Engineer: The target is an OmpA-like domain-containing protein from Flavobacteriaceae: MYFDFDRYNIRKDAAVELAKILVAMEEYPEIVINIESHTDQRGSEEYNEILSAKRAASTRSWLIENGIAVERLTAKGYGESQPLINCNEGDCSDDDHQLNRRSVFLVQE

The starting nanobody, numbered sequentially, is: QVQLQESGGGLVQAGGSLRLSCTASGRTSSLWLMGWFRQAPGKEREFVATVGSYSGSTDYADSVKGRFTISRDNAKNTVYLQMNSLKPEDTAVYYCAAPRSITIGGPNYPDYWGQGTQVTVSS

A model of the two together, with the target as the first chain:
């Protein structure tokens, strides 16, 4: 069973959600964020590794362009290697694949 | 680490009101969302309400919209759940919860949970 805080408002506007992250980093200047991007398990592993790396890097670049210091941000793509639900041999719906397509923003310890 | 402590549960008559509190301690600057879940006897734990720690934006389960209000006091690292027009169906253990990250595109699963506080609504 998955619990989802924002199931009602998620994905209406990714730019709005990213802007909330920007505001938080501005208000709390000590926060360092690791950006981790993931794909679903469709397509080749190599393609998905490249795609997720580009997504993470683009997200990082957007934050830098909006004023966040480069040393406060890391970016890494994981391709399809860390799914929330494993679809390689199962019956996954489009909604299941969507669970795996995500970017995670972690406060560095 | 983050610790979450609930308070304010109890026994209340149908139609009544109750206010729950959840105080966070530890590395609270890492908490981007805080919210409430509940679990009734024999049922699965379900989402109730959430509030953004930085944005202040709120969201509610359909079953509580118009009756419950979530709010925050950042100076006290505390989130409140004001529960009005309570029904026997609201009887449950209420849990404060928070994820350790914020996720765009996918779900925000809680990583931190309080111990829970019992709310009982009598007819």
């Amino acid at each position: 069973m998955y619990f989802d805080f924002d199931r009602y408002n998620i994905r209406k506007d990714a730019a709005v959600e990213l802007a909330k992250i920007l505001v938080a980093m501005e208000e709390y200047p000590e926060i360092v964020i690791n950006i981790e991007s993931h794909t679903d398990q469709r397509g080749s592993e190599e393609y998905n590794e490249i795609l997720s790396a580009k997504r993470a890097a683009s997200t990082r670049s957007w934050l830098i362009e909006n004023g966040i210091a480069v040393e406060r941000l890391t970016a890494k793509g994981y391709g399809e290697s860390q799914p929330l639900i494993n679809c390689n041999e199962g019956d996954c719906s489009d909604d299941d694949h969507q669970l795996n397509r995500r970017s995670v923003f972690l406060v560095q310890e | 680490q983050v610790q979450l402590q609930e308070s304010g549960g109890g026994l209340v008559q149908a139609g009544g009101s109750l206010r729950l509190s959840c105080t966070a301690s530890g590395r609270t600057s890492s908490l981007w969302l805080m919210g409430w879940f509940r679990q009734a006897p024999g049922k699965e734990r379900e989402f109730v309400a959430t509030v953004g720690s930085y944005s202040g934006s709120t969201d509610y389960a359909d079953s509580v919209k118009g009756r419950f209000t979530i709010s925050r006091d950042n100076a006290k690292n505390t989130v409140y759940l004001q529960m009005n027009s309570l029904k026997p169906e609201d009887t449950a253990v209420y849990y404060c919860a928070a994820p350790r990250s914020i996720t765009i595109g996918g779900p925000n699963y809680p990583d931190y949970w309080g111990q829970g506080t019992q709310v009982t609504v009598s007819s």

Analyst: All structures and changes in binding here are computed, and none is confirmed by measurement.

Engineer: What does P99A do in the binder's CDR3?

Analyst: P99 has no stable target contact. Predicted affinity is higher, so A99 is kept. Alanine makes no stable contact either, but the binder repositions. Removing proline's backbone constraint may let the loop settle better.

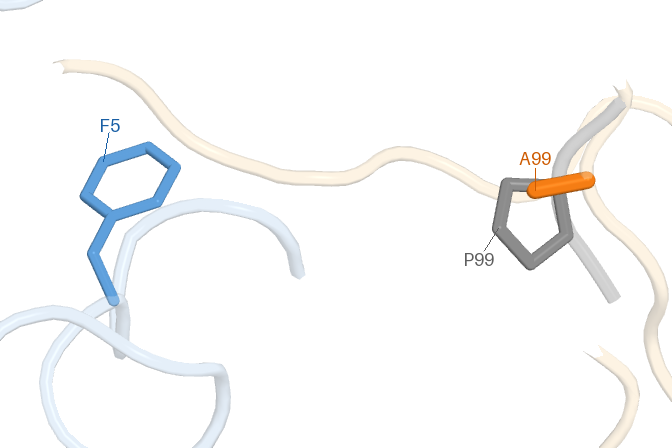
P99A near target F5, with the old side chain gray, the new one orange and target residues blue. Each close-up shows one of several predicted models, with close polar atoms joined by dashes; a bond that most other predictions lack is treated as absent in the text.

Engineer: And R27Y in CDR1?

Analyst: R27 forms a salt bridge with target E109. Predicted affinity is essentially unchanged, so arginine stays. Tyrosine lies against E109, perhaps offsetting the lost charge pair.

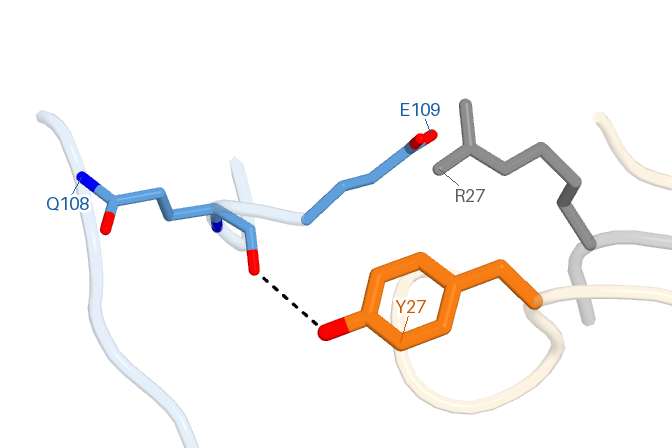
R27Y beside target Q108 and E109.

Engineer: What about S30I+T50Y+S55G, across CDR1 and CDR2?

Analyst: S30 grazes target V107 and E109, S55 grazes A24, and T50 has no stable partner. This mutant has higher predicted affinity and becomes the best design so far. I30 rests against target E109, G55 brushes E27 and Y28, and Y50 remains unengaged. Extra packing may help, but no substitution is isolated.

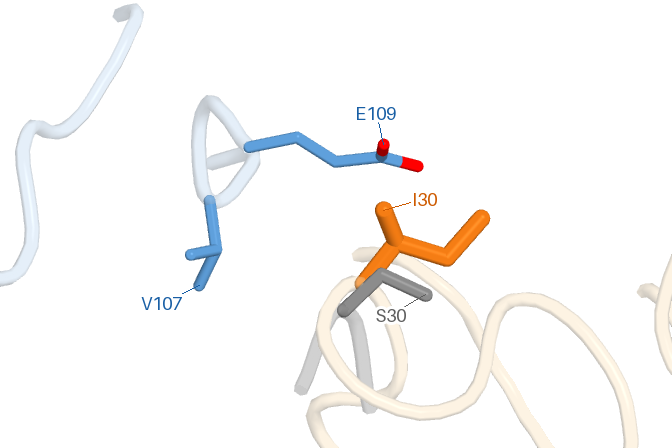
S30I beside target V107 and E109.

Engineer: And I30Y+S101H?

Analyst: I30 contacts target E109, and S101 in CDR3 contacts L106. Predicted affinity holds level, so neither is adopted. The rings additionally reach target Q108 and V104, respectively, with no evident net benefit.

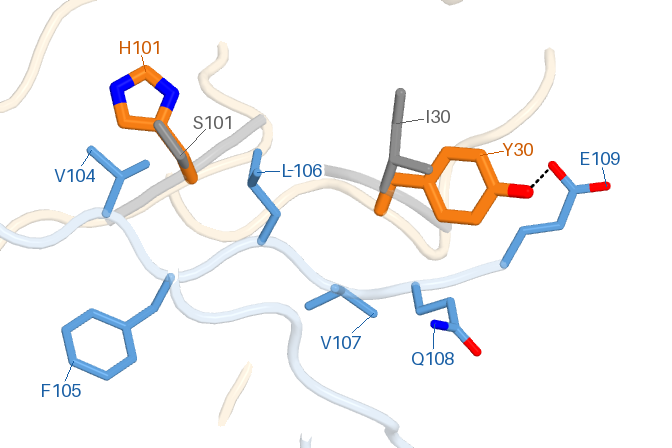
I30Y+S101H along target V104 to E109.

Engineer: How does W32I+T103Q fare?

Analyst: W32 in CDR1 nestles against target A24, I33, F105 and V107 and hydrogen-bonds to the F105 backbone, while T103 contacts R102. Predicted affinity is lower. Q103 hydrogen-bonds to target R102 and touches V104, but I32 retains only V107. Losing the broad indole probably outweighs the gains.

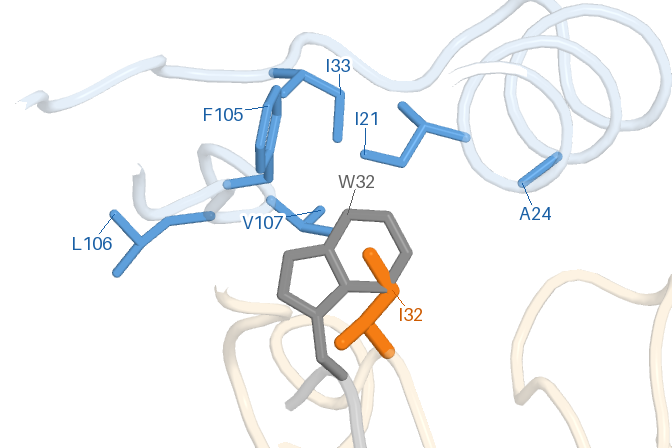
W32I among target A24, I33, F105 and V107.

Engineer: What about G55S+R100T+G105N?

Analyst: G55 brushes target E27 and Y28, R100 brushes F105 to V107, and G105's backbone hydrogen-bonds to Q98. The result is lower predicted affinity. The Q98 bond survives, but S55 has no stable contact and binder W32 trades packing against target F105 for I21. Asparagine may distort CDR3, though the cause is unresolved.

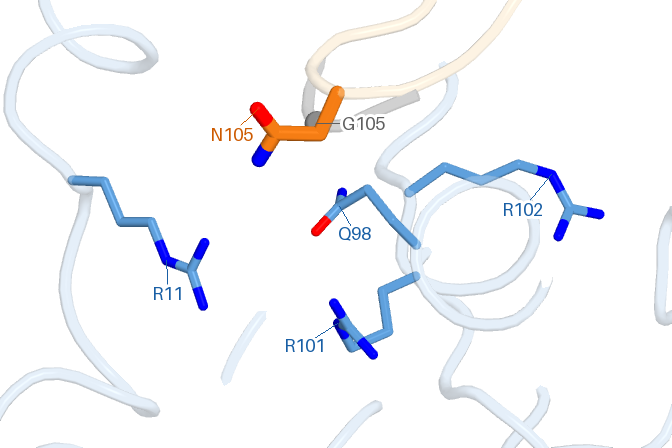
G105N near target Q98, R101 and R102.

Engineer: And I30V+I104W?

Analyst: I30 contacts target E109. I104 in CDR3 sits between target helix residues A14, E17 and L18 and strand residue F105, pairing its backbone with S103. Predicted affinity is much lower, and no reliable binding arrangement emerges. Tryptophan is probably too large for that pocket.

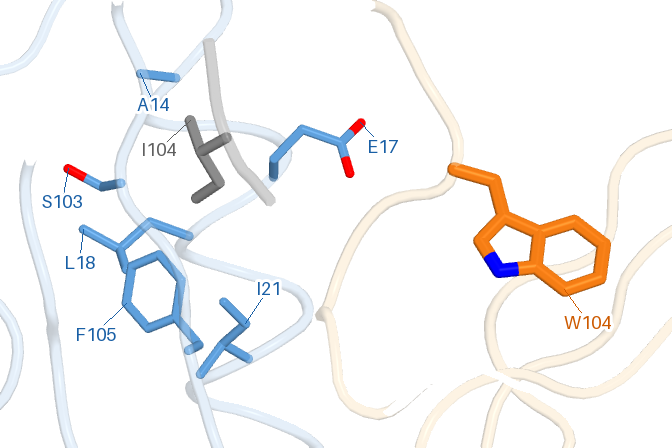
I104W overlaid on the earlier pose, among target A14, E17, L18 and F105.

Engineer: What happens with W32K+I104W+P107W?

Analyst: W32 and I104 occupy their largely nonpolar sites, and P107 touches target L84 and L99. Predicted affinity falls sharply. The binder cannot be placed with confidence, plausibly because charge and bulk disturb three packing sites at once.

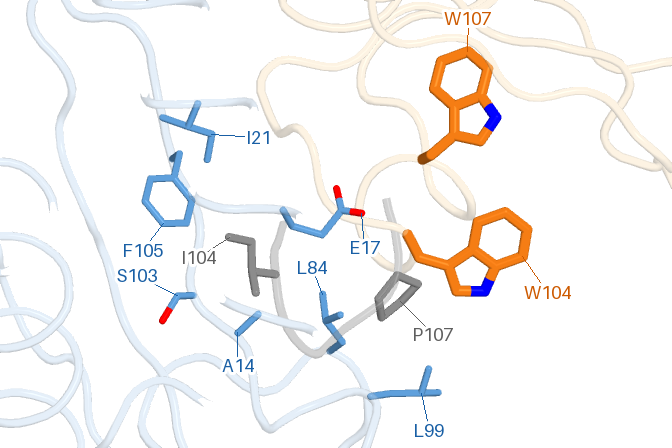
I104W+P107W overlaid on the earlier pose, near target A14, L84, L99 and F105.

Engineer: And Y54F+S101L?

Analyst: Y54 in CDR2 lies against target Y28, I31 and V107, and S101 against L106. The pair gives far lower predicted affinity. F54 moves to target K20 and A24, L101 adds V104, and W32 loses its hold on F105. Bulk at 101 may push neighboring loops out of place.

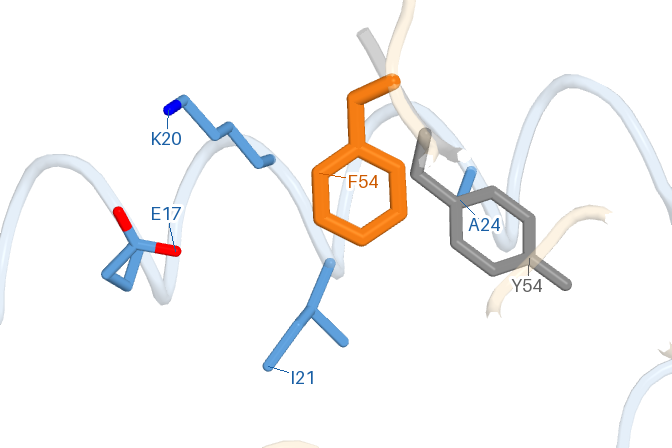
Y54F near target K20 and A24, with the old binder overlaid on the new pose.

Engineer: What about S29I+G106S, in CDR1 and CDR3?

Analyst: S29 skims target V107, and G106 skims R101 and R102. Predicted affinity is much lower. I29 finds no stable partner, S106 meets target L99 and R102, and the binder shifts, pulling W32 off target A24 and I33. The loop may need glycine's flexibility.

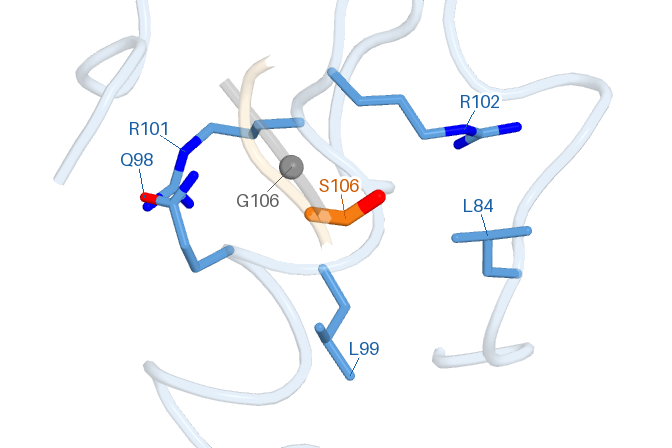
G106S near target L99, R101 and R102.

Engineer: And G105S alone?

Analyst: G105 makes the backbone hydrogen bond to target Q98. Serine lowers predicted affinity greatly. It only grazes target Y2, the Q98 bond disappears, and W32 loses target A24 and F105. Glycine probably allows a backbone shape that other residues strain.

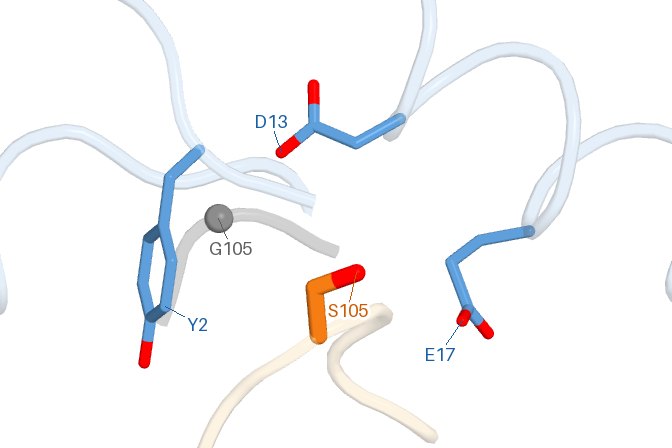
G105S with target Y2, D13 and E17, the old binder overlaid on the new pose.

Engineer: What does S101M do?

Analyst: S101 rests on target L106. Predicted affinity drops steeply. Methionine adds target V104, but R27 and I30 lose E109, and W32 loses A24. A long nonpolar chain seems to displace CDR1. Size cannot be the whole explanation, since histidine is tolerated alongside I30Y.

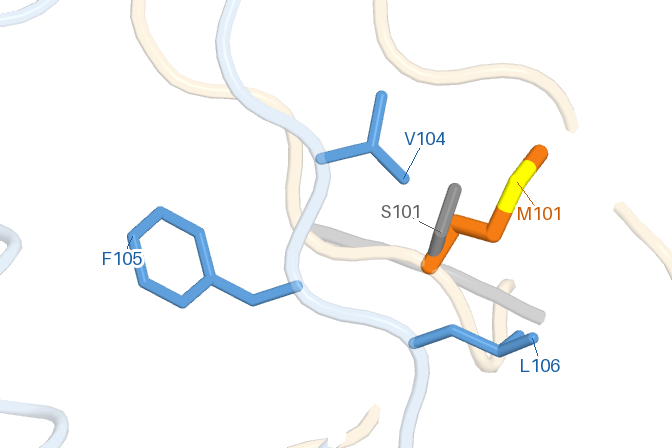
S101M beside target V104, F105 and L106.

Engineer: And Y54F+A97M?

Analyst: Y54 contacts target Y28, I31 and V107, while A97, at the base of CDR3, has no stable contact. Predicted affinity is higher, making this the best design so far. F54 keeps the same partners, so the hydroxyl looks dispensable. Binder framework residue E44 now meets target F3, and R45 forms a salt bridge with D4. M97 has no stable target contact and may act indirectly, but neither substitution can take sole credit.

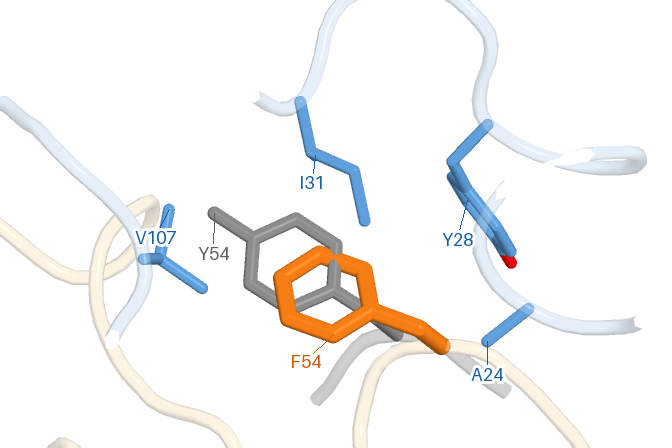
Y54F among target A24, Y28, I31 and V107.

Engineer: What about F54L on that design?

Analyst: F54 covers target Y28, I31 and V107. With leucine, predicted affinity is far lower. It only brushes target A24 and V107, suggesting that this patch needs an aromatic ring's reach and flat face.

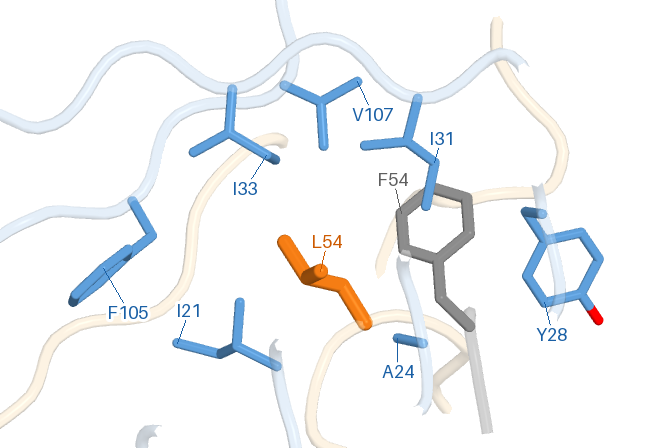
F54L among target A24, Y28, I31 and V107.

Engineer: And S101A+G106N+P110Y, all in CDR3?

Analyst: S101 contacts target L106, G106's backbone hydrogen-bonds to N9, and P110 grazes D4. This mutant has much lower predicted affinity. A101 keeps target L106, N106 bonds to the R101 backbone instead of N9, and Y110 has no stable partner. The binder shifts, and its F37 leaves target D4 and F5. Replacing G106 is again a suspect, though not isolated.

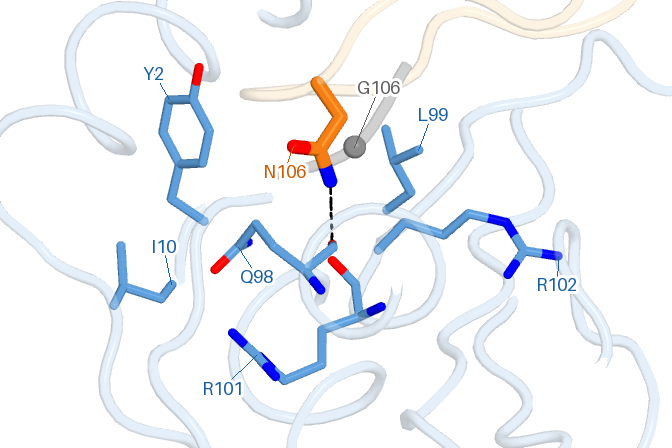
G106N near target Q98, L99, R101 and R102.

Engineer: How does I102D fare?

Analyst: I102 in CDR3 touches target I21 and pairs its backbone with F105. Predicted affinity plunges, and no dependable pose results. Burying a carboxylate against that nonpolar surface is probably too costly.

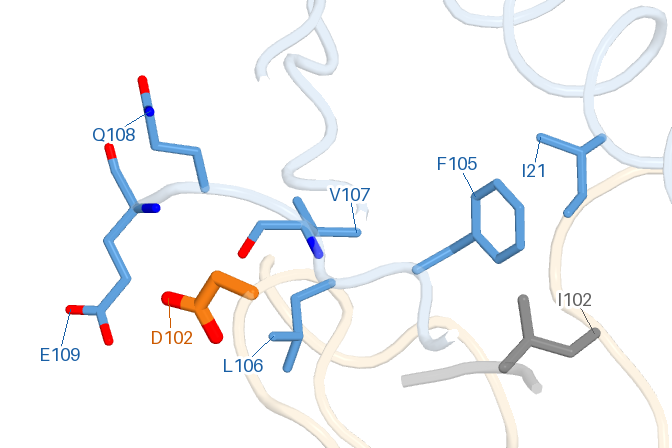
I102D overlaid on the earlier pose, near target I21 and F105.

Engineer: What about Y50T+G105S+P107G?

Analyst: Y50 now contacts target D6 and hydrogen-bonds to K12. G105 bonds to target Q98, and P107 sits among F5, I10, L84 and L99. Predicted affinity is far lower. S105 keeps its bond, but T50 disengages, G107 only skims the two leucines, and several framework contacts vanish. Losing both rings probably costs packing, and G105S is already unfavorable alone.

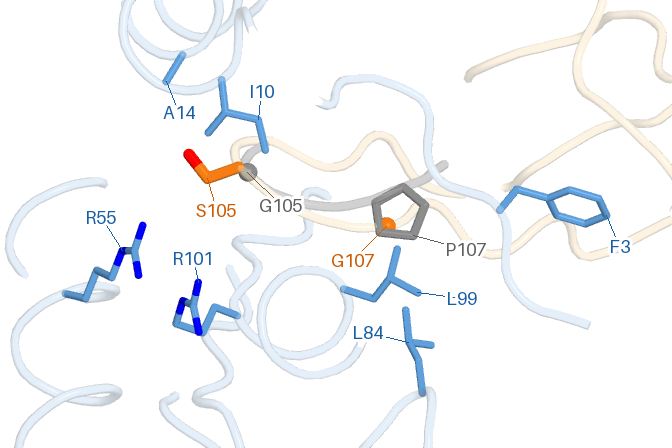
G105S+P107G near target I10, L84, L99 and R101.

Engineer: And I102L?

Analyst: I102 lies against target I21 while bonding to the F105 backbone. Predicted affinity comes out much lower. Leucine keeps the bond but loses I21, and the binder shifts, losing framework contacts with target F3, D4 and F5. Isoleucine's branching near the backbone appears to matter as well as its hydrophobicity.

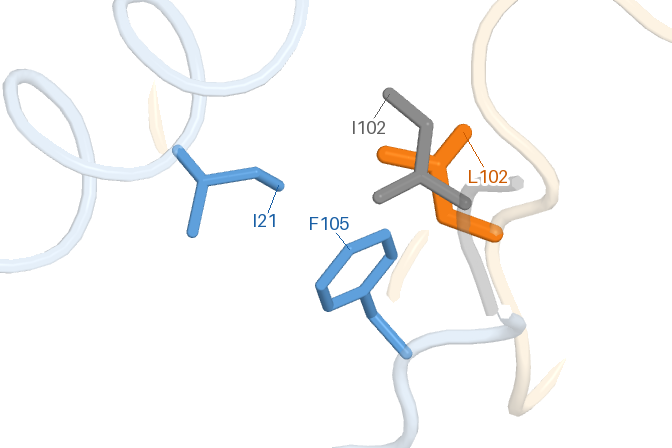
I102L beside target I21 and F105.

Engineer: Which design is best overall?

Analyst: The one carrying S30I+T50Y+Y54F+S55G+A97M+P99A. Its predicted affinity is far higher than the starting nanobody's, and its interface is modelled with confidence: QVQLQESGGGLVQAGGSLRLSCTASGRTSILWLMGWFRQAPGKEREFVAYVGSFGGSTDYADSVKGRFTISRDNAKNTVYLQMNSLKPEDTAVYYCMAARSITIGGPNYPDYWGQGTQVTVSS

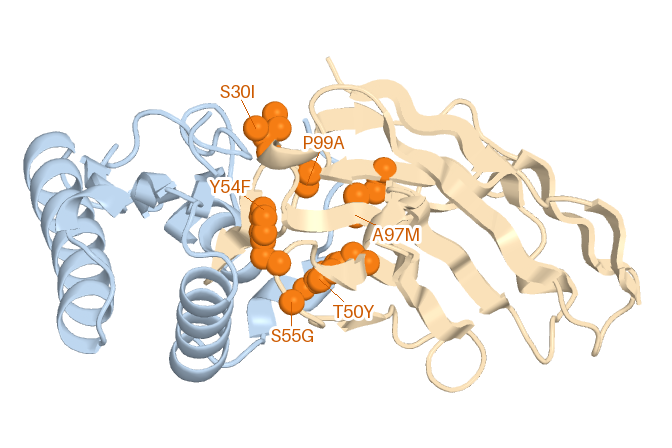
The final complex, with the target pale blue, the binder pale orange and the changed side chains as orange spheres.

Engineer: What does this target want from a binder?

Analyst: The predictions favor a CDR3 that pairs its backbone with the target strand at S103 and F105, with isoleucines at binder positions 102 and 104 reaching toward the neighboring helix. They favor glycines at 105 and 106, followed by P107 against target F5, I10, L84 and L99.

Elsewhere on the binder, they favor W32 and an aromatic ring at 54 over the nonpolar surface around target V107. Polar partners line the rim: binder R27 and R100 with target E109, R45 with D4, and Y50 and D59 with K12. Positions without stable contacts can matter too, as alanine at 99 shows.

They disfavor aspartate or leucine at binder position 102, methionine at 101, leucine at 54 and serine at 105. Combined substitutions also argue, less directly, against tryptophan at 104, leucine at 101, and replacing W32, G106 or P107.